Engineer: This site mixes acidic and basic side chains with aromatic rings, so a binder has to satisfy charges and cover oily surface at once. The target is the molecular chaperone DnaJ from Lachnospiraceae, possibly just one domain of it.

The target sequence is: MGKCFWCEGTGKFKKPRDEKKYSELFDRYDAPGTLTMGECRKRALKEVGYDLVKCEHCNGTGIQKD

The starting nanobody, numbered sequentially along its chain, is: QVQLQESGGGLVQPGGSLRLSCAASGSTSNINRMGWYRQAPGKQREQVATINSDGTPYYADSVKGRFTISRDNAKNTVYLQMNSLKPEDTAVYYCNARIMILYGFYDESWGQGTQVTVSS

Here is the predicted structure of the unmutated complex.
Amino acid sequence: MGKCFWCEGTGKFKKPRDEKKYSELFDRYDAPGTLTMGECRKRALKEVGYDLVKCEHCNGTGIQKD
Amino acid sequence: QVQLQESGGGLVQPGGSLRLSCAASGSTSNINRMGWYRQAPGKQREQVATINSDGTPYYADSVKGRFTISRDNAKNTVYLQMNSLKPEDTAVYYCNARIMILYGFYDESWGQGTQVTVSS
Repeated sequence: MGKCFWCEGTGKFKKPRDEKKYSELFDRYDAPGTLTMGECRKRALKEVGYDLVKCEHCNGTGIQKD
Repeated sequence: QVQLQESGGGLVQPGGSLRLSCAASGSTSNINRMGWYRQAPGKQREQVATINSDGTPYYADSVKGRFTISRDNAKNTVYLQMNSLKPEDTAVYYCNARIMILYGFYDESWGQGTQVTVSS
């Protein structure tokens, strides 16, 4: 029984307020291949802002589905 | 659900050339950045070259001018042309891919590695 990959066990997902801009920024930070995915995500979310929503992948439980 | 298979490694003399290939299979429609990393014995894995889906390449300083990364999106394959090889290029070379999932959240896949040995 493991943590949900998508929400890291919290049951809530940080949904970008602008998903297209988030993806563009993530790709820009990730392009050199020298930052972790977590750092790329952190930087992109900081720029576009996010809302906490119930994680649809685990339905808010925080536990990884099979 | 993306599998990566490297090929093209081998033994070569200093100054020689090799061309690595990495073919992606499985759920390939959401593959974004692909690239090559390498790890020599006793050292940390390091970025060698990456290439975005739009074809923009990035290189480690130690390989600039000698290595060229390229990508065939129709075949979901990335290539690394390695010229002017040096003993310090000796390493296991790993293919890596970023896969976009939801809300720009990414997963990644790694190949099993292919050995490159540069020795006289």

Analyst: The structures and outcomes here all come from computation, not from experiment.

Engineer: The first step puts aspartate in place of the binder's Gly104, in CDR3, which only grazes target Tyr22 and Ser23. Is binding lost?

Analyst: No, it's predicted to be preserved. The variant has no reliable pose to interpret, and the starting design stays.

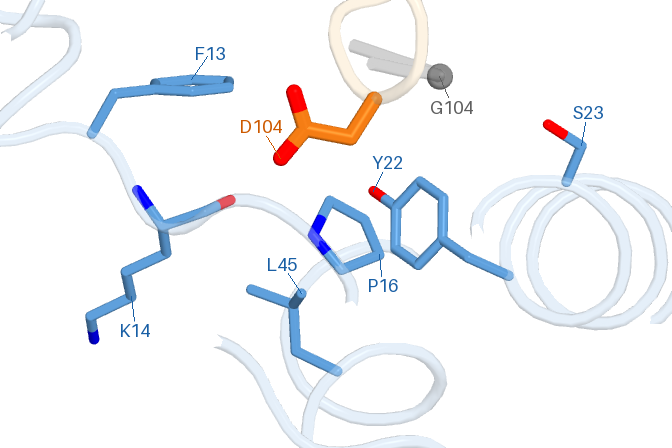
Aspartate in place of Gly104 near target Tyr22 and Ser23, with the old residue gray, the new orange and the target blue. The close-ups each come from a single predicted structure, whose polar contacts are dashed; the text counts only contacts that most of the models share.

Engineer: Now that mutation comes with glutamine in place of Asn32 and serine in place of Asn52. Asn32, in CDR1, hydrogen-bonds to target Asp27; Asn52, in CDR2, brushes target Ala31. Weaker or stronger?

Analyst: Stronger, as modelled, and all three carry forward. Asp104 forms a salt bridge with target Arg41 and lies against Phe13 and Tyr22. Gln32 rests on Asp27 without the hydrogen bond, and Ser52 still brushes Ala31. The charge pairing may help, but aspartate alone tied, so the credit belongs to the combination.

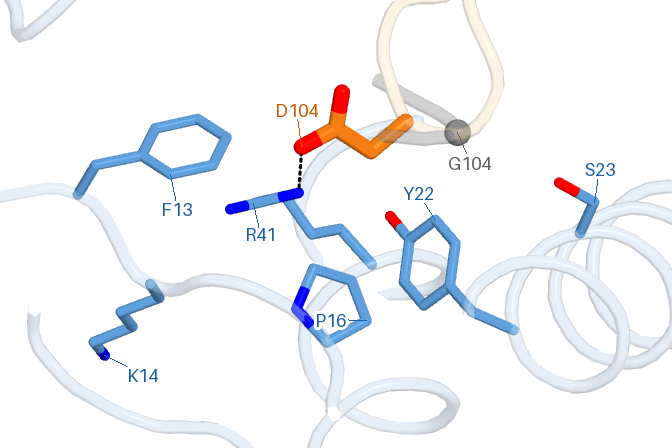
Aspartate in place of Gly104, with target Phe13, Tyr22 and Arg41.

Engineer: Does glutamate in place of Asp104, the partner of target Arg41, make a better binder?

Analyst: No, it's predicted to be no different, so aspartate stays. Glutamate swaps the salt bridge for a hydrogen bond from its backbone and reaches target Pro16, but approaches the like-charged Glu19. Gains and losses may cancel.

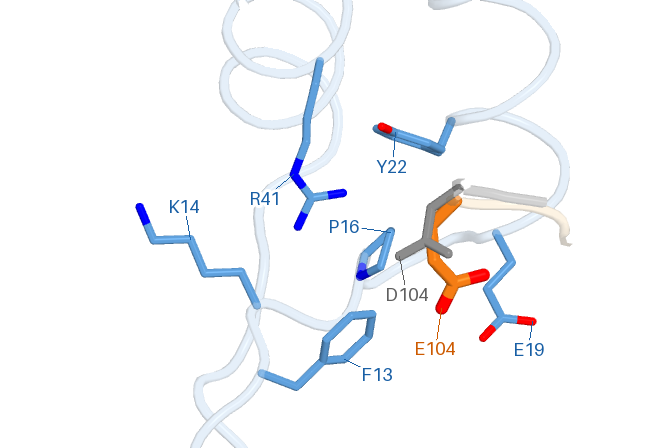
Glutamate in place of Asp104, with target Pro16, Glu19 and Arg41.

Engineer: Next is arginine in place of Met100, a CDR3 residue that hardly meets target Ser23. What is the impact?

Analyst: Predicted binding strength increases, and arginine is kept. It forms a salt bridge with target Asp27, so the likely gain is a long, positive side chain reaching an acid that methionine left alone.

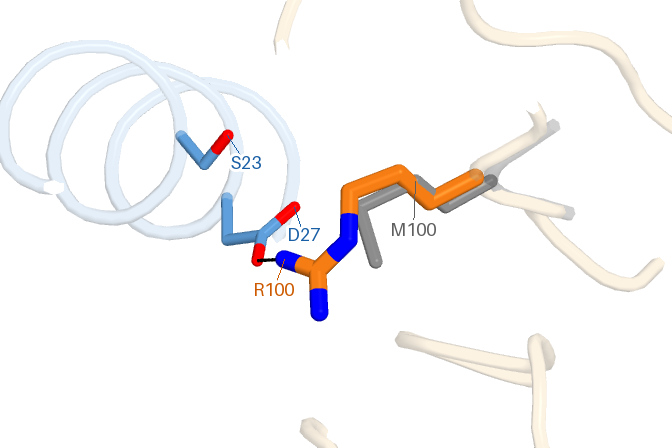
Arginine in place of Met100, with target Ser23 and Asp27.

Engineer: The binder's Arg98 lies against target Met37 and Asp30, forming a salt bridge with the latter. With proline in its place, is it better, worse or a tie?

Analyst: Worse, by prediction, so arginine stays. Proline still touches Met37 but loses Asp30. The missing charge probably matters, and proline's rigid ring may also constrain the base of CDR3.

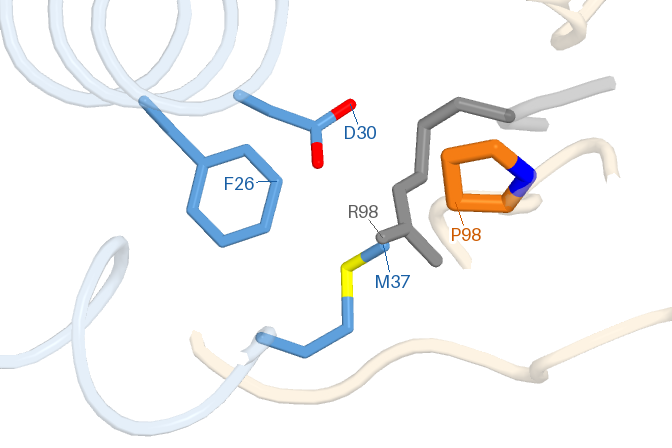
Proline in place of Arg98, with target Asp30 and Met37.

Engineer: Take serine in place of the binder's Asp107, which skims target Met37. True or false: it binds less tightly than the best design so far.

Analyst: False; computed binding is roughly equal, and aspartate remains. Serine is just as peripheral, suggesting that this position contributes little.

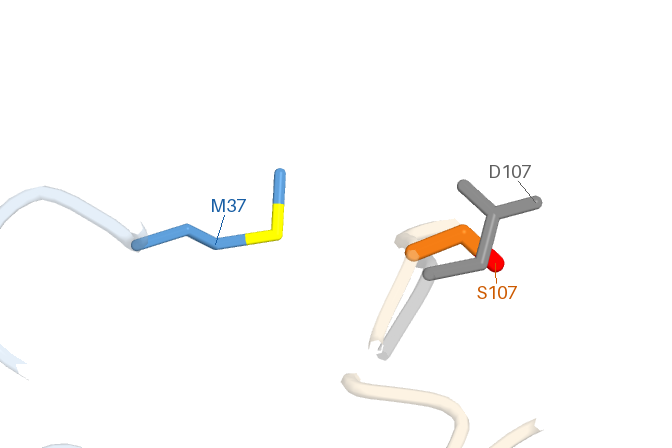
Serine in place of Asp107, beside target Met37.

Engineer: Now glutamine in place of Arg100, the partner of target Asp27, and phenylalanine in place of Tyr106. That tyrosine lies on target Phe26 and Asp27, hydrogen-bonding to Asp27 and the Ser23 backbone. Is binding lost?

Analyst: Yes, predicted binding declines, and neither is kept. The pose moves, with Gln100 hydrogen-bonding to target Ser23 and Phe106 lying on Tyr22 and Phe26. Losing the salt bridge or the hydroxyl's hydrogen bonds could be responsible; this step can't separate them.

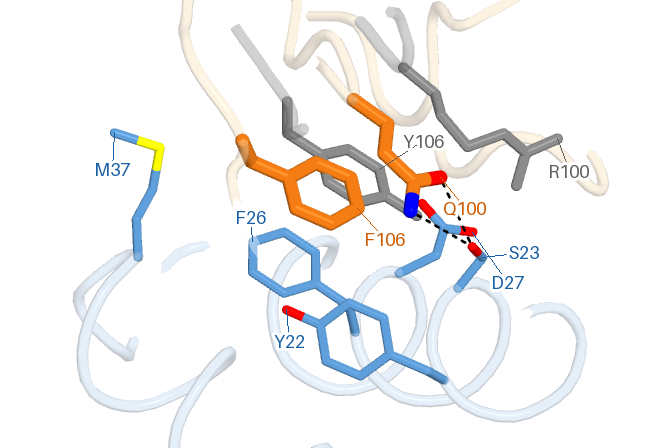
Glutamine in place of Arg100 and phenylalanine in place of Tyr106, with target Tyr22, Ser23, Phe26 and Asp27.

Engineer: Next, isoleucine in place of Thr50 and arginine in place of Tyr103. Thr50, in CDR2, hydrogen-bonds to the backbone of target Ala31 and Pro32. Tyr103 rests on target Glu19, and its backbone bonds to Ser23. Weaker or stronger?

Analyst: Much weaker in the prediction, with no dependable pose, so both are dropped. Isoleucine lacks threonine's hydroxyl and arginine lacks tyrosine's ring, and either loss might matter.

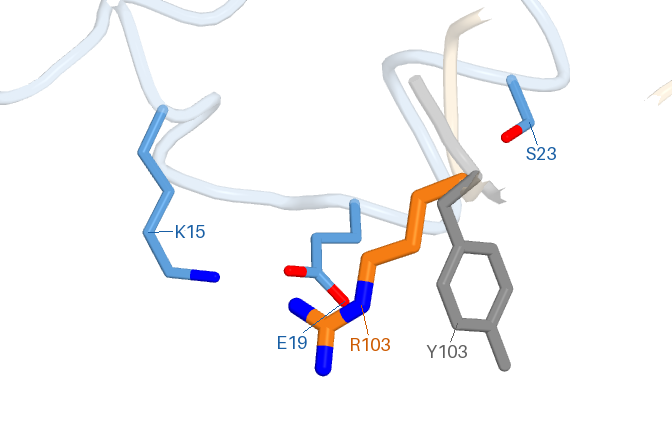
Arginine in place of Tyr103, laid onto the earlier pose, with target Lys15, Glu19 and Ser23.

Engineer: The binder's Tyr106 still contacts target Ser23, Phe26 and Asp27. Does tryptophan in its place make a better binder?

Analyst: Yes, it's predicted to, and it carries forward. Tryptophan spreads over target Tyr22, Ser23 and Phe26 while still hydrogen-bonding to Asp27, and the binder's Arg100 gains contact with Ser23. A broader ring that can still donate a hydrogen bond seems to suit this helix face.

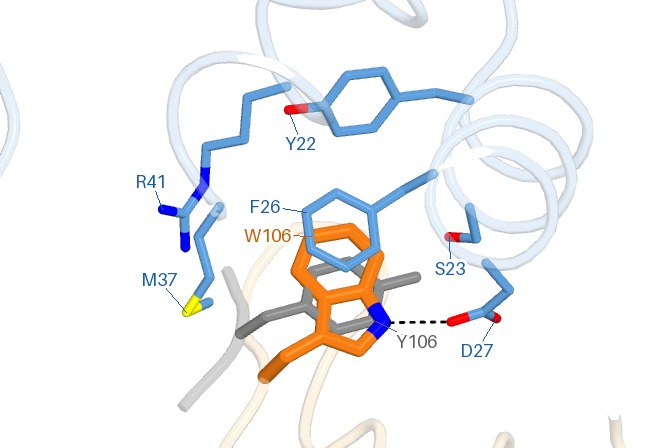
Tryptophan in place of Tyr106, with target Tyr22, Ser23, Phe26 and Asp27.

Engineer: What is the impact of serine in place of Thr56, in CDR2, with glutamine in place of Glu108, in CDR3? Neither old residue has a lasting target contact at this point.

Analyst: Computed binding strength increases, and both are kept. Gln108 settles against target Met37, while Ser56 stays clear. The pose shifts: the binder's Arg33 leaves target Asp30 for Asp27, and Arg100 pairs with target Glu19. Shedding a negative charge may help beside this acidic helix, though neither mutation is tested alone.

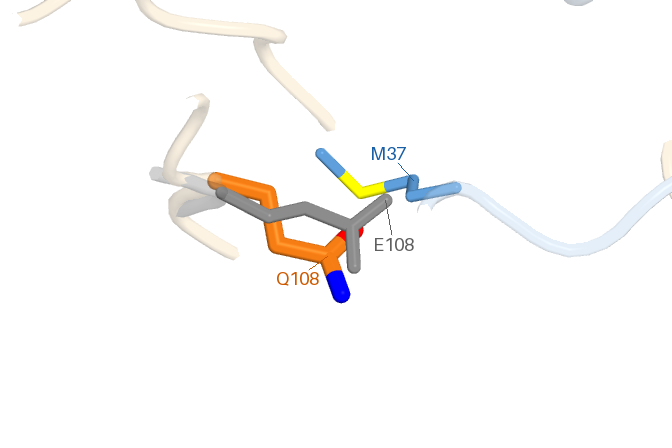
Glutamine in place of Glu108 beside target Met37, with the old binder laid onto the new pose.

Engineer: Now glycine in place of Asp104 and phenylalanine in place of Trp106. In this pose Asp104 pairs with target Arg41, nestles among Lys14, Pro16, Tyr22 and Leu45, and makes backbone hydrogen bonds. Trp106 covers target Tyr22, Ser23, Phe26 and Arg41, hydrogen-bonding to Tyr22. Better, worse or a tie?

Analyst: Far worse, as modelled, and both are discarded. No trustworthy pose emerges. Together they remove a charge, a hydrogen-bond donor and considerable surface, which plausibly undermines the centre of the interface.

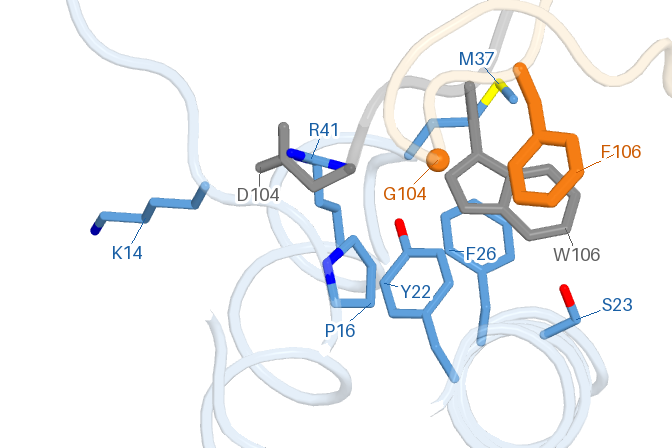
Glycine in place of Asp104 and phenylalanine in place of Trp106, with target Lys14, Tyr22, Phe26 and Arg41.

Engineer: Consider serine in place of the binder's Tyr103, which now sits on target Phe13 and Val53. True or false: it binds less tightly than the best design so far.

Analyst: True, it's predicted to bind much less tightly, so tyrosine stays. Ser103 offers only a hydrogen bond from its backbone to target Ser23. The pose shifts, breaking the salt bridges from the binder's Arg33 to Asp27 and Arg100 to Glu19. The ring probably anchors the loop on those hydrophobic strand residues.

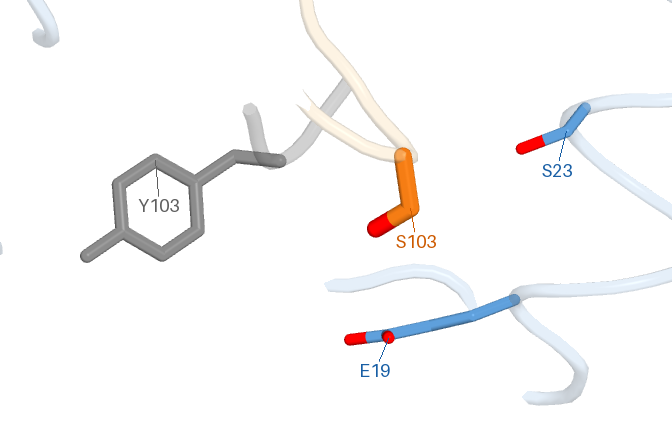
Serine in place of Tyr103, with target Glu19 and Ser23 and the old binder laid onto the new pose.

Engineer: Is binding lost with isoleucine in place of Ser53, a CDR2 residue with no consistent target contact?

Analyst: No, it's expected to be preserved, and serine remains. Isoleucine finds no steady partner either, which likely explains the tie.

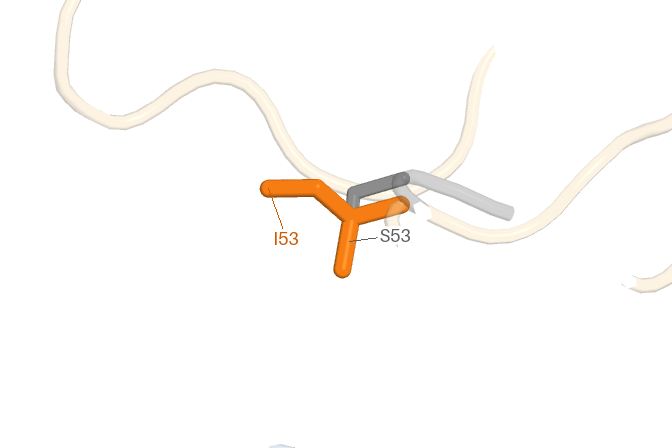
Isoleucine in place of Ser53, with no target residue close enough to draw.

Engineer: Next, glutamate in place of Asp104, still paired with target Arg41, and tyrosine in place of Phe105, which lies on target Phe13 and Arg41. Weaker or stronger?

Analyst: Neither, by prediction, so the best design so far stands. Glu104 keeps the salt bridge and the backbone bond to target Lys14, and Tyr105 covers the same residues as phenylalanine. Retaining an acid and a ring appears to be enough.

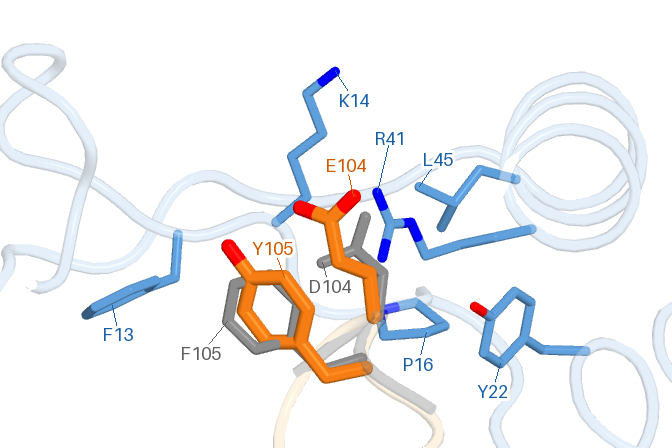
Glutamate in place of Asp104 and tyrosine in place of Phe105, with target Phe13, Lys14 and Arg41.

Engineer: Does tyrosine in place of the binder's Gln108, which rests on target Met37, make a better binder?

Analyst: No, a far worse one in the prediction, so glutamine stays. The ring may be too bulky here, but without a credible pose there are no contacts to explain the drop.

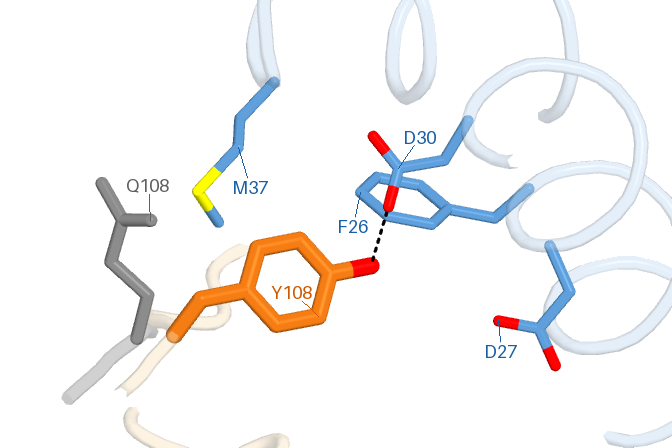
Tyrosine in place of Gln108, with target Phe26, Asp30 and Met37.

Engineer: In CDR2, take asparagine in place of Ser52, which grazes target Asp27, and phenylalanine in place of Tyr58, which lies on target Ala31 and Pro32. What is the impact?

Analyst: Predicted binding strength decreases sharply, no convincing pose is found, and neither is kept. The earlier contacts don't explain so large a fall, and the blame can't be divided.

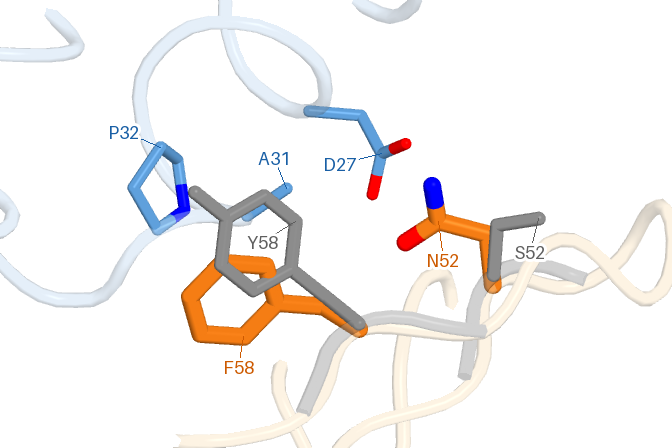
Asparagine in place of Ser52 and phenylalanine in place of Tyr58, laid onto the earlier pose, with target Asp27, Ala31 and Pro32.

Engineer: Which design comes out best overall?

Analyst: The one carrying Gln32, Ser52, Ser56, Arg100, Asp104, Trp106 and Gln108. It's predicted to bind far better than the start, with moderate confidence in its interface.

Its sequence is: QVQLQESGGGLVQPGGSLRLSCAASGSTSNIQRMGWYRQAPGKQREQVATISSDGSPYYADSVKGRFTISRDNAKNTVYLQMNSLKPEDTAVYYCNARIRILYDFWDQSWGQGTQVTVSS

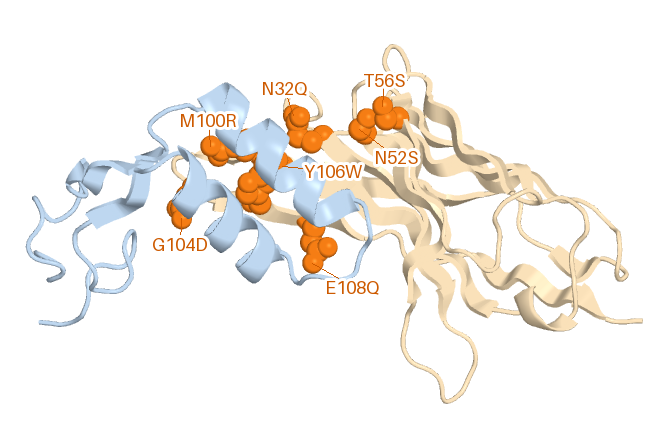
The final complex, with the target pale blue, the binder pale orange and the mutated side chains as orange spheres.

Engineer: So what does this target want from a binder?

Analyst: The predictions favor an interface carried mainly by CDR3. Arginines at binder positions 98 and 100 meet target Asp30 and Glu19, while Arg33 from CDR1 meets Asp27. An acid at 104, aspartate or glutamate, faces target Arg41. Around it go aromatic rings: tyrosine at 103 on target Phe13 and Val53, phenylalanine or tyrosine at 105 on Phe13 and Arg41, and tryptophan at 106 across Tyr22 and Phe26. The binder's Gln108 rests on target Met37, and its Gln47 and Tyr58 hold the Ala31 and Pro32 edge.

They disfavor proline at binder position 98, serine at 103 and tyrosine at 108. Phenylalanine at 106 or 58, isoleucine at 50, glutamine at 100 and a return to glycine at 104 or asparagine at 52 also call for caution, though each loses only as part of a pair.